Biochemist: The target is a PIN domain-containing protein from Actinomycetes.

Target sequence: MSGTWVLDSEALSLYLRGDRAMTARLAVASKRDVRVITSAATIVEADPQGAHTARLAWALSRLVVEPVTKETAKEAITRMKDSGRTGGHKYALDAIVAATARAAQPPVTVLTSDLDDLKPLCGKQVEVRQV

Starting minibinder: QEFEEAFGADFTPRELAEALRDARGELAEIRREMARSGEPDPESERDMSAVAEDYRVIREMYRALARRQ

Predicted complex (target, then binder):
Amino acid sequence: MSGTWVLDSEALSLYLRGDRAMTARLAVASKRDVRVITSAATIVEADPQGAHTARLAWALSRLVVEPVTKETAKEAITRMKDSGRTGGHKYALDAIVAATARAAQPPVTVLTSDLDDLKPLCGKQVEVRQV
Amino acid sequence: QEFEEAFGADFTPRELAEALRDARGELAEIRREMARSGEPDPESERDMSAVAEDYRVIREMYRALARRQ
């Protein structure tokens, strides 16, 4: 079976810090025929102090980084509206992650530390898994 | 702990062993590229360090999981 895992900033940050389970997930994804992607917007939040620049460069060489296109941005707006998450910029990056996931090759799983934020934005067609 | 218990349900020893083999292959490839260049390459050294860290973590997980199964 093929499919897609989408990393939000917290999931990517876990890998950068050497989290055991996250390291194993990235290492075995190809054995499960799974593409691992992240949004370009996610990179902005994953290492804000630049403490893991080398490990981030390595992670990005192994991941597919999806651009934030006009279409992605429009879908993110729709996701915030339809899920009632209309508090301005507070949800924008999570909505971009959700829009990226909704456009990816199914079945899609978003890896995040906060199910409550991502599940409503992603909708039922995207699985959301806590990491 | 709860995270470590779920950990055993998420991975198989076979998957981790294959990941370890892949990591060793990547280390060897980076070393060959560095030898070919003739000069120290900071980016290759960083990549080698990252792969070595992944290898160590996955090996620890493999050993823990294989002993349980």
């Amino acid at each position: 079976m093929s499919g897609t895992w989408v990393l939000d900033s917290e999931a990517l940050s876990l890998y950068l810090r050497g989290d055991r389970a996250m390291t194993a997930r990235l290492a075995v994804a190809s054995k499960r025929d799974v593409r691992v992607i992240t949004s370009a917007a996610t990179i902005v939040e994953a290492d804000p102090q630049g403490a893991h620049t080398a490990r981030l460069a390595w992670a990005l060489s192994r991941l597919v980084v999806e651009p934030v296109t006009k279409e992605t941005a429009k879908e993110a707006i729709t996701r915030m509206k339809d899920s009632g998450r209309t508090g301005g910029h507070k949800y924008a990056l999570d909505a971009i992650v959700a829009a990226t996931a909704r456009a990816a090759q199914p079945p899609v799983t978003v890896l995040t530390s906060d199910l409550d934020d991502l599940k409503p934005l992603c909708g039922k067609q995207v699985e959301v898994r806590q990491v | 702990q709860e995270f470590e218990e779920a950990f055993g349900a998420d991975f198989t020893p076979r998957e981790l062993a294959e990941a370890l083999r892949d990591a060793r292959g990547e280390l060897a490839e980076i070393r060959r590229e560095m030898a070919r260049s003739g000069e120290p390459d900071p980016e290759s050294e960083r990549d080698m360090s990252a792969v070595a860290e992944d290898y160590r973590v996955i090996r620890e997980m493999y050993r823990a999981l294989a002993r349980r199964q």

Structural biologist: Every structure and binding effect here is predicted by computation, not measured.

Biochemist: The first trial is Ala50Phe, in the binder's third helix, where alanine rests against target Trp58. Does the variant gain or lose predicted affinity?

Structural biologist: It gains a great deal and becomes the incumbent, the design to beat. Phe50 keeps Trp58 and also reaches target Ala54 and Arg55. The ring probably covers surface that a methyl group leaves exposed.

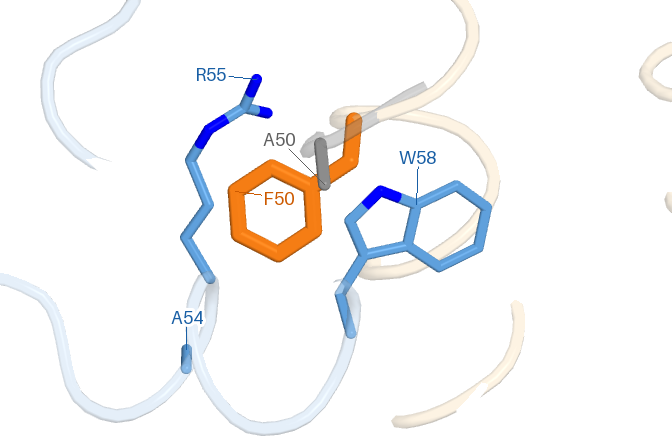
Ala50Phe beside target Ala54, Arg55 and Trp58, with the old side chain gray, the new one orange and target residues blue. Each close-up shows one of several predicted models, with close polar atoms joined by dashes; the discussion ignores those that don't recur across predictions.

Biochemist: On the same helix, Asp54 packs against target Tyr15 and Thr23, hydrogen-bonds to Tyr15 and forms a salt bridge with Arg55. True or false: with Asp54Gln, predicted binding falls below the incumbent's.

Structural biologist: True, far below, so Asp54 stays. Glutamine touches target Thr23 and Ala27 but gives up Tyr15 and Arg55, while binder Met61 loses target Arg20. A longer, neutral amide apparently cannot replace the short carboxylate.

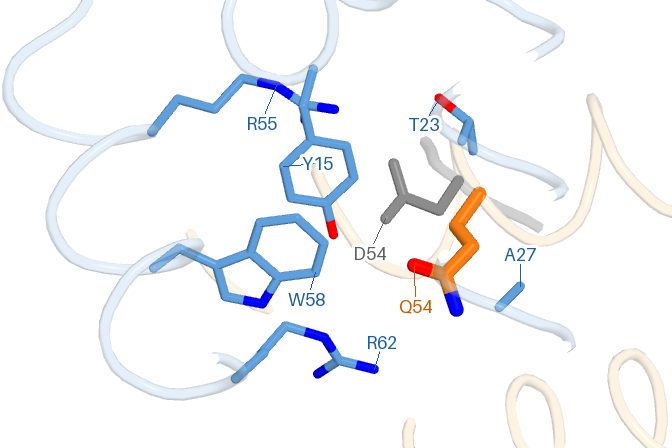
Asp54Gln with target Tyr15, Thr23, Ala27, Arg55, Trp58 and Arg62.

Biochemist: Ala6, in the binder's first helix, has no steady target contact. How does Ala6Phe alter predicted recognition?

Structural biologist: Recognition is about the same, and the edit is dropped. The ring only grazes target Ala21, presumably burying too little surface to matter.

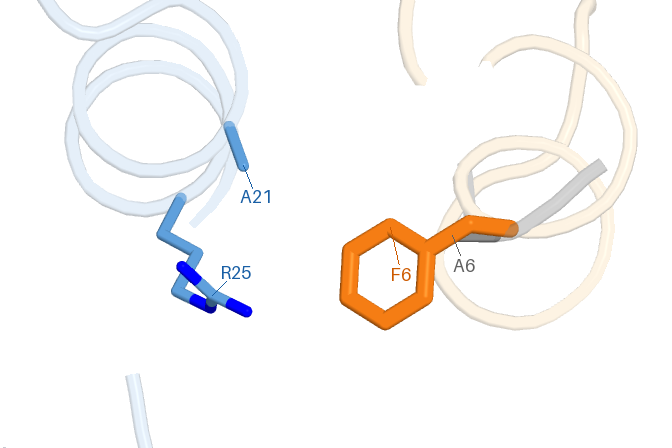
Ala6Phe near target Ala21 and Arg25.

Biochemist: Glu15, in the binder's second helix, lies against target Val28 and Arg32, forming a salt bridge with the latter. Is Glu15Ala predicted to bind more tightly than the incumbent?

Structural biologist: No, much more weakly, so we keep glutamate. Alanine merely brushes target Val28 and Lys31. Binder Asp10 pairs with target Arg32 at the expense of its bridge to Arg25, and binder Asp54 stops packing on target Tyr15. Losing both the charge and the reach of Glu15 is the likely cost.

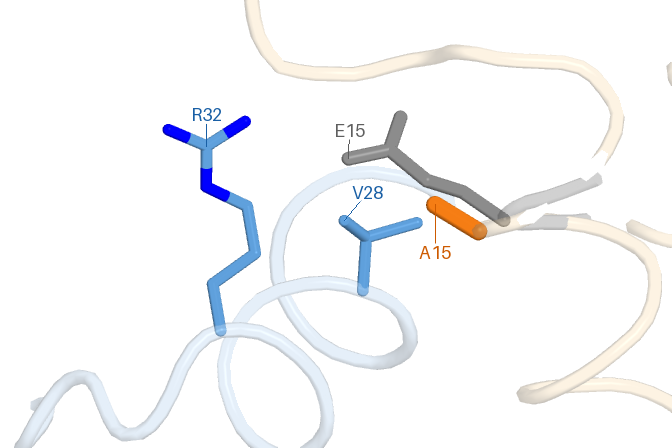
Glu15Ala with target Val28 and Arg32.

Biochemist: Binder Ala23, also in the second helix, makes no lasting contact with the target. Tell me whether Ala23Tyr gains or loses modelled affinity.

Structural biologist: It gains, and this is the new incumbent. Tyr23 packs against target Ala27, and binder Ile58 picks up target Ala24, although binder Asp54 loses its packing on target Tyr15. The large ring plausibly fills space over the small alanine, extending the nonpolar interface.

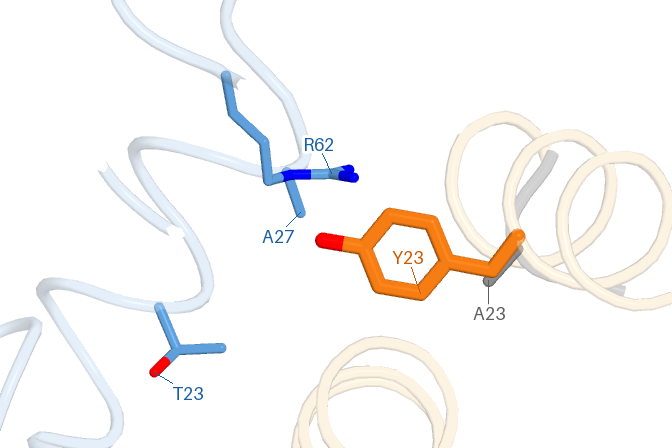
Ala23Tyr with target Thr23, Ala27 and Arg62.

Biochemist: In this incumbent, Asp54 bonds to target Tyr15 and Arg55 and leans on Thr23 and Trp58. True or false: Asp54Gln weakens predicted binding here.

Structural biologist: True, it binds less well in the model and is discarded. Glutamine preserves the packing on Thr23 and Trp58 but neither the hydrogen bond nor the salt bridge, which points to those polar links as the aspartate's real contribution.

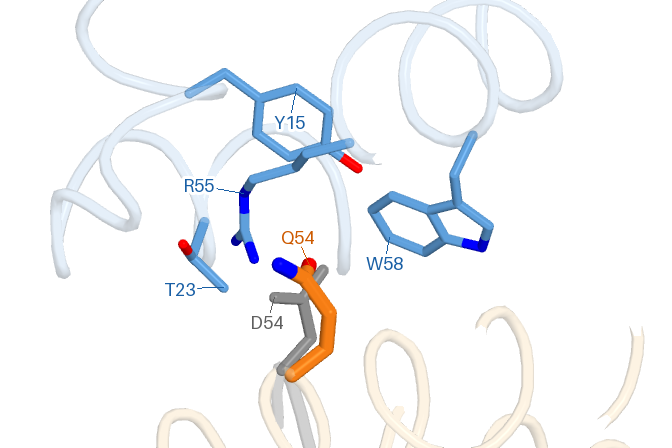
Asp54Gln among target Tyr15, Thr23, Arg55 and Trp58.

Biochemist: Glu26, in the binder's second helix, forms a salt bridge with target Arg62. What does Glu26Thr do to computed recognition?

Structural biologist: Recognition worsens, so Glu26 remains. Threonine finds no steady partner, and binder Asp54 trades packing on target Trp58 for Tyr15. The simplest reading is that a short, uncharged side chain cannot engage Arg62.

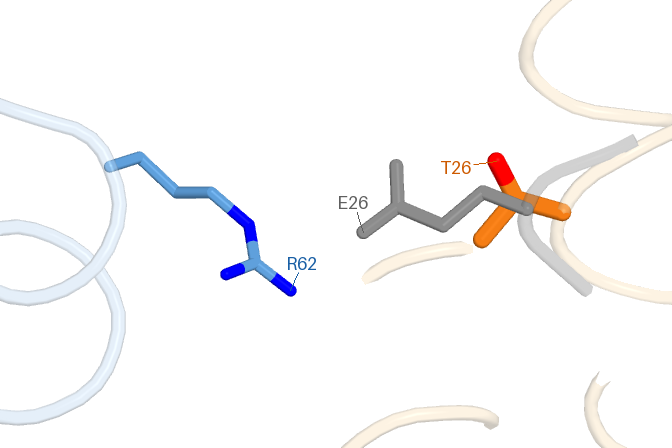
Glu26Thr and target Arg62.

Biochemist: Back to binder Glu15, which rests on target Val28 and pairs with Arg32. Does Glu15Arg give tighter predicted binding than the incumbent?

Structural biologist: No, it is far weaker and is rejected. The variant has no reliable docked arrangement, so I cannot describe its contacts. Positive charge near target Lys31 and Arg32 would be repelled, and together with the alanine result this suggests the position needs an acid.

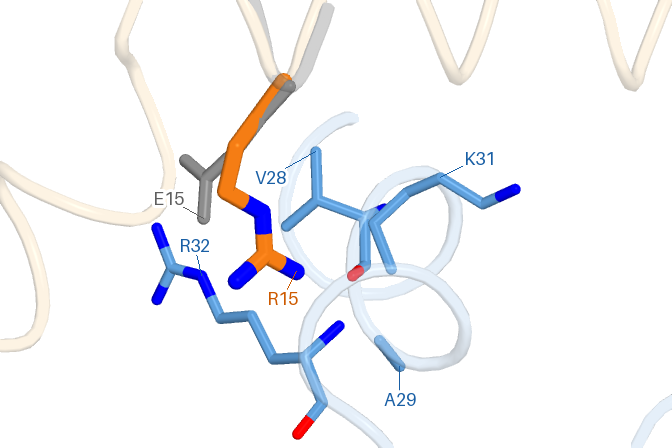
Glu15Arg laid onto the earlier design's pose, with target Val28, Ala29, Lys31 and Arg32.

Biochemist: One helical turn along, binder Glu18 packs against target Lys31. Is Glu18His expected to gain or lose affinity?

Structural biologist: It loses heavily, and the incumbent stands. Histidine still touches Lys31, but binder Asp47 and Asp54 lose their packing on target Trp58, and binder Ile58 loses target Thr23. Removing negative charge beside a lysine may shift the whole binder, though the local contact alone doesn't explain the drop.

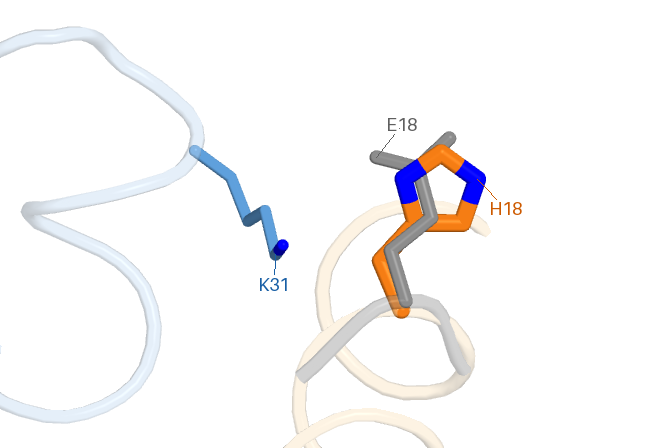
Glu18His beside target Lys31.

Biochemist: Val57, in the binder's third helix, contacts target Arg20 and Thr23. True or false: with Val57Tyr, the binder is predicted to hold the target less well than the incumbent does.

Structural biologist: False; it does about as well, and the edit isn't adopted. Tyrosine keeps those neighbours and adds target Gly18. Binder Leu16, Asp54 and Glu60 gain packing on target Ala24, Tyr15 and Arg20 respectively, while binder Ile58 loses Ala24. Extra contacts need not mean a better fit.

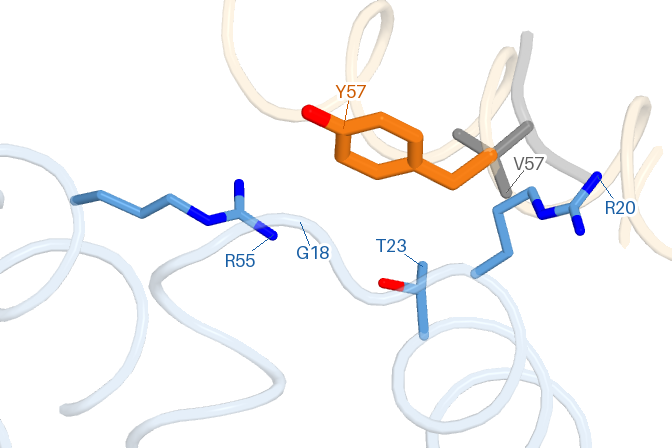
Val57Tyr with target Gly18, Arg20, Thr23 and Arg55.

Biochemist: Starting from that same valine, against target Arg20 and Thr23, how does Val57Ile change predicted recognition?

Structural biologist: Recognition improves, making this the incumbent. Ile57 holds both neighbours and reaches target Gly18, and binder Asp54 regains its packing on target Tyr15. Tyrosine makes those gains too, so they cannot be the whole explanation. Perhaps one added carbon fits without disturbing binder Ile58, whereas a ring demands some adjustment.

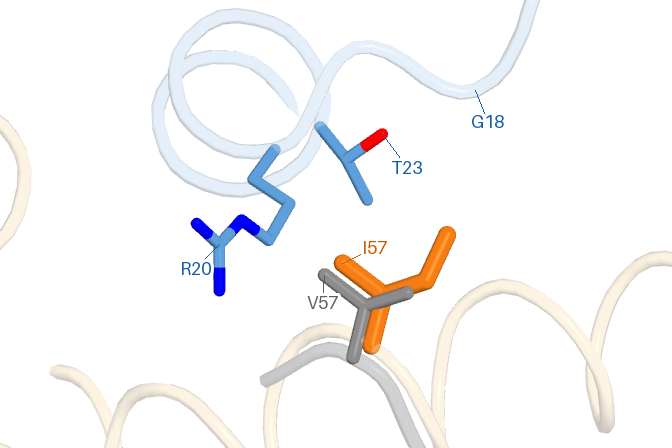
Val57Ile with target Gly18, Arg20 and Thr23.

Biochemist: Ser49 sits in the binder's third helix without a steady target contact. Does Ser49Glu bind more tightly in the model?

Structural biologist: No, predicted binding is essentially unchanged, so serine stays. Glutamate finds no partner either. Even against this arginine-rich surface, an acid seems to need a positive group within reach.

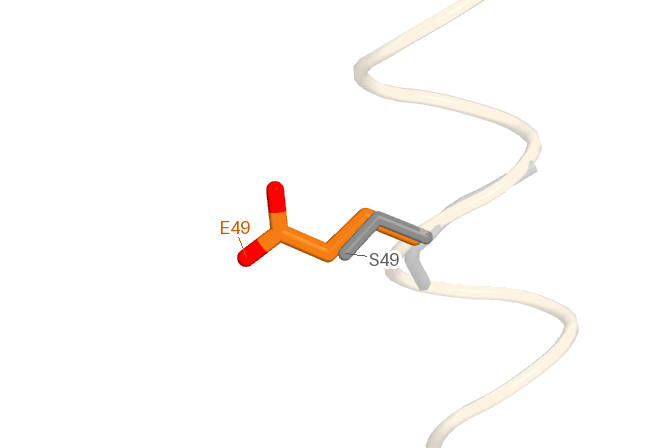
Ser49Glu, with no target residue close enough to draw.

Biochemist: Binder Glu43, earlier in that helix, also lacks a regular target partner. Tell me whether Glu43Gln gains or loses computed affinity.

Structural biologist: Neither, and it isn't carried forward. Gln43 stays clear of the target, so this charge probably contributes little. Binder Asp54 stops packing on target Trp58, at no evident cost.

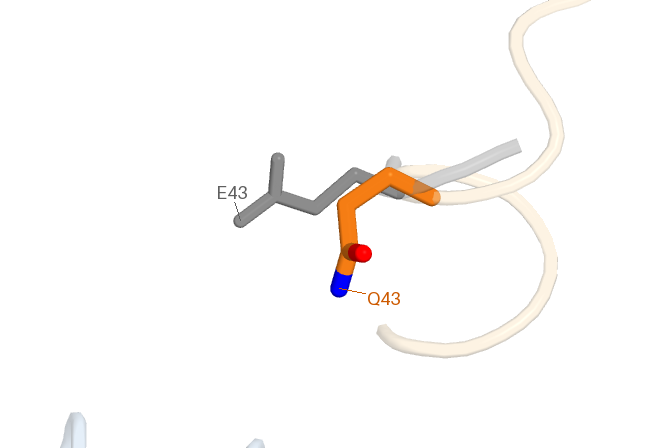
Glu43Gln, with no target residue near enough to show.

Biochemist: With Ile57 in place, binder Asp54 packs against target Tyr15, Thr23 and Trp58, keeping its hydrogen bond to Tyr15 and salt bridge to Arg55. True or false: Asp54Gln is predicted to bind less well than this incumbent.

Structural biologist: True, and aspartate is retained. Glutamine touches only Trp58, and new packing between binder Glu15 and target Arg32 doesn't compensate. In each background, the amide forfeits the bonds to Tyr15 and Arg55, the likely common cause.

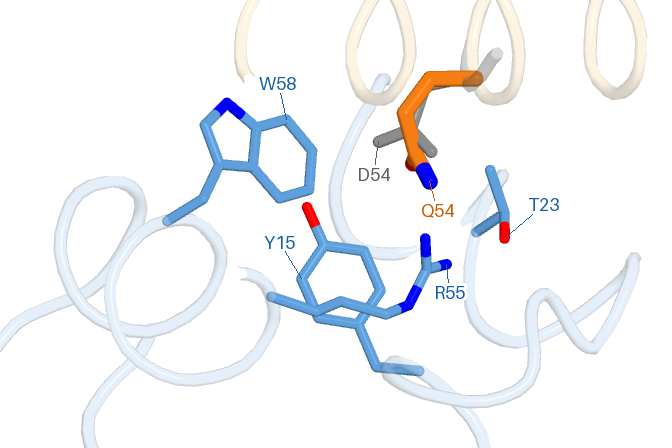
Asp54Gln alongside target Tyr15, Thr23, Arg55 and Trp58.

Biochemist: Glu2, at the start of the binder's first helix, has no persistent target contact. How does Glu2Ser affect modelled recognition?

Structural biologist: It makes no real difference, and Glu2 stays. Serine doesn't engage the target either, so the position appears to lie outside the interface.

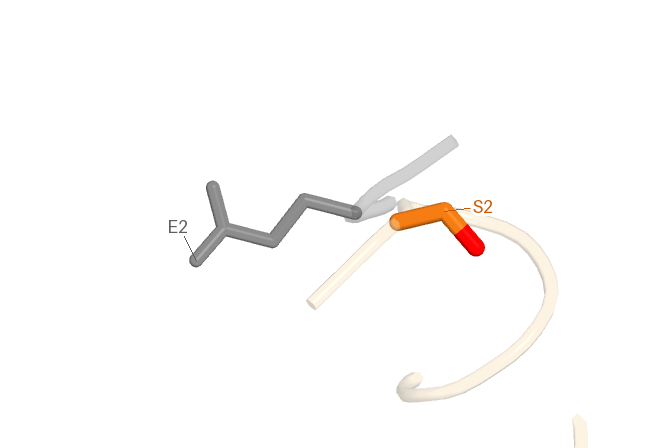
Glu2Ser, with no target residue in drawing range.

Biochemist: Arg46, in the binder's third helix, packs against target Trp58. Is Arg46Gln expected to bind more tightly than the incumbent?

Structural biologist: No, about equally, so the incumbent is unchanged. Glutamine leaves Trp58 and just skims target Ala54. The arginine's contact seems dispensable, perhaps because binder Phe50 and its neighbours still cover the tryptophan.

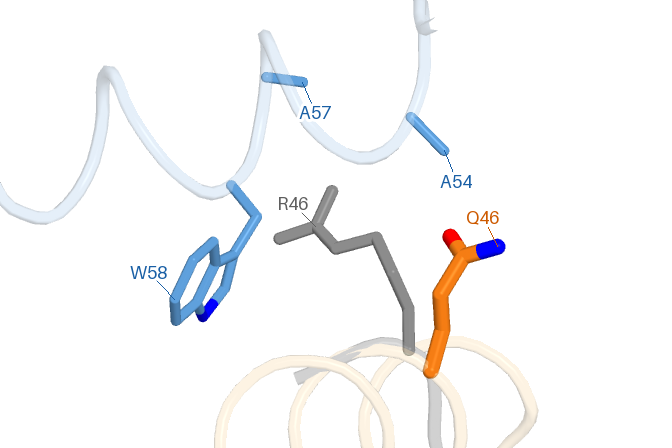
Arg46Gln with target Ala54, Ala57 and Trp58.

Biochemist: Which design is best overall?

Structural biologist: The one carrying Ala50Phe, Ala23Tyr and Val57Ile. It is predicted to bind far better than the starting design, with a confidently modelled interface.

Final sequence: QEFEEAFGADFTPRELAEALRDYRGELAEIRREMARSGEPDPESERDMSFVAEDYRIIREMYRALARRQ

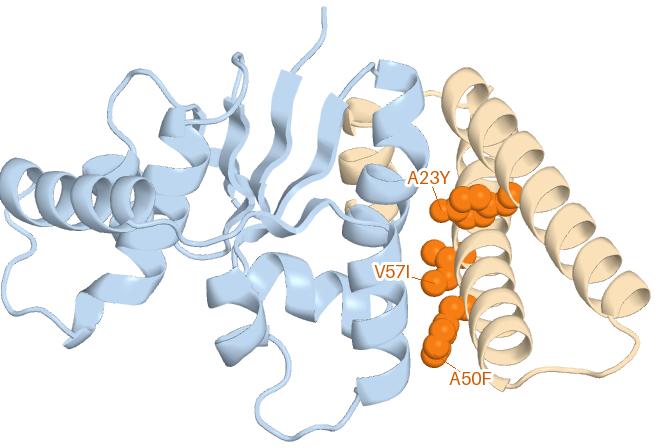
The final complex, with the target pale blue, the binder pale orange and side chains that differ from the start as orange spheres.

Biochemist: So what does this target want from a binder?

Structural biologist: The predictions favor well-fitted nonpolar packing supported by precisely placed acids. On the binder, that means phenylalanine at 50 against target Ala54, Arg55 and Trp58; tyrosine at 23 over target Ala27; and isoleucine at 57 beside target Gly18, Arg20 and Thr23.

They also favor keeping binder Asp54 for target Tyr15 and Arg55, and glutamates at 15, 18 and 26 facing target Arg32, Lys31 and Arg62 respectively. Binder Phe11, Ile58 and Met61 add packing around target Ala24, while binder Asp10 and Asp22 pair with target Arg129 and Lys31, though no trial tests those positions.

Biochemist: And what should a designer avoid?

Structural biologist: The predictions argue against neutralising the acids at binder positions 15, 18, 26 and 54, even with a polar substitute, and against reversing the charge at 15. They show no reward for an aromatic ring at 6 or 57, or for the charge changes at 2, 43, 46 and 49. Bulk and charge appear to pay only where the target offers a matching surface or partner.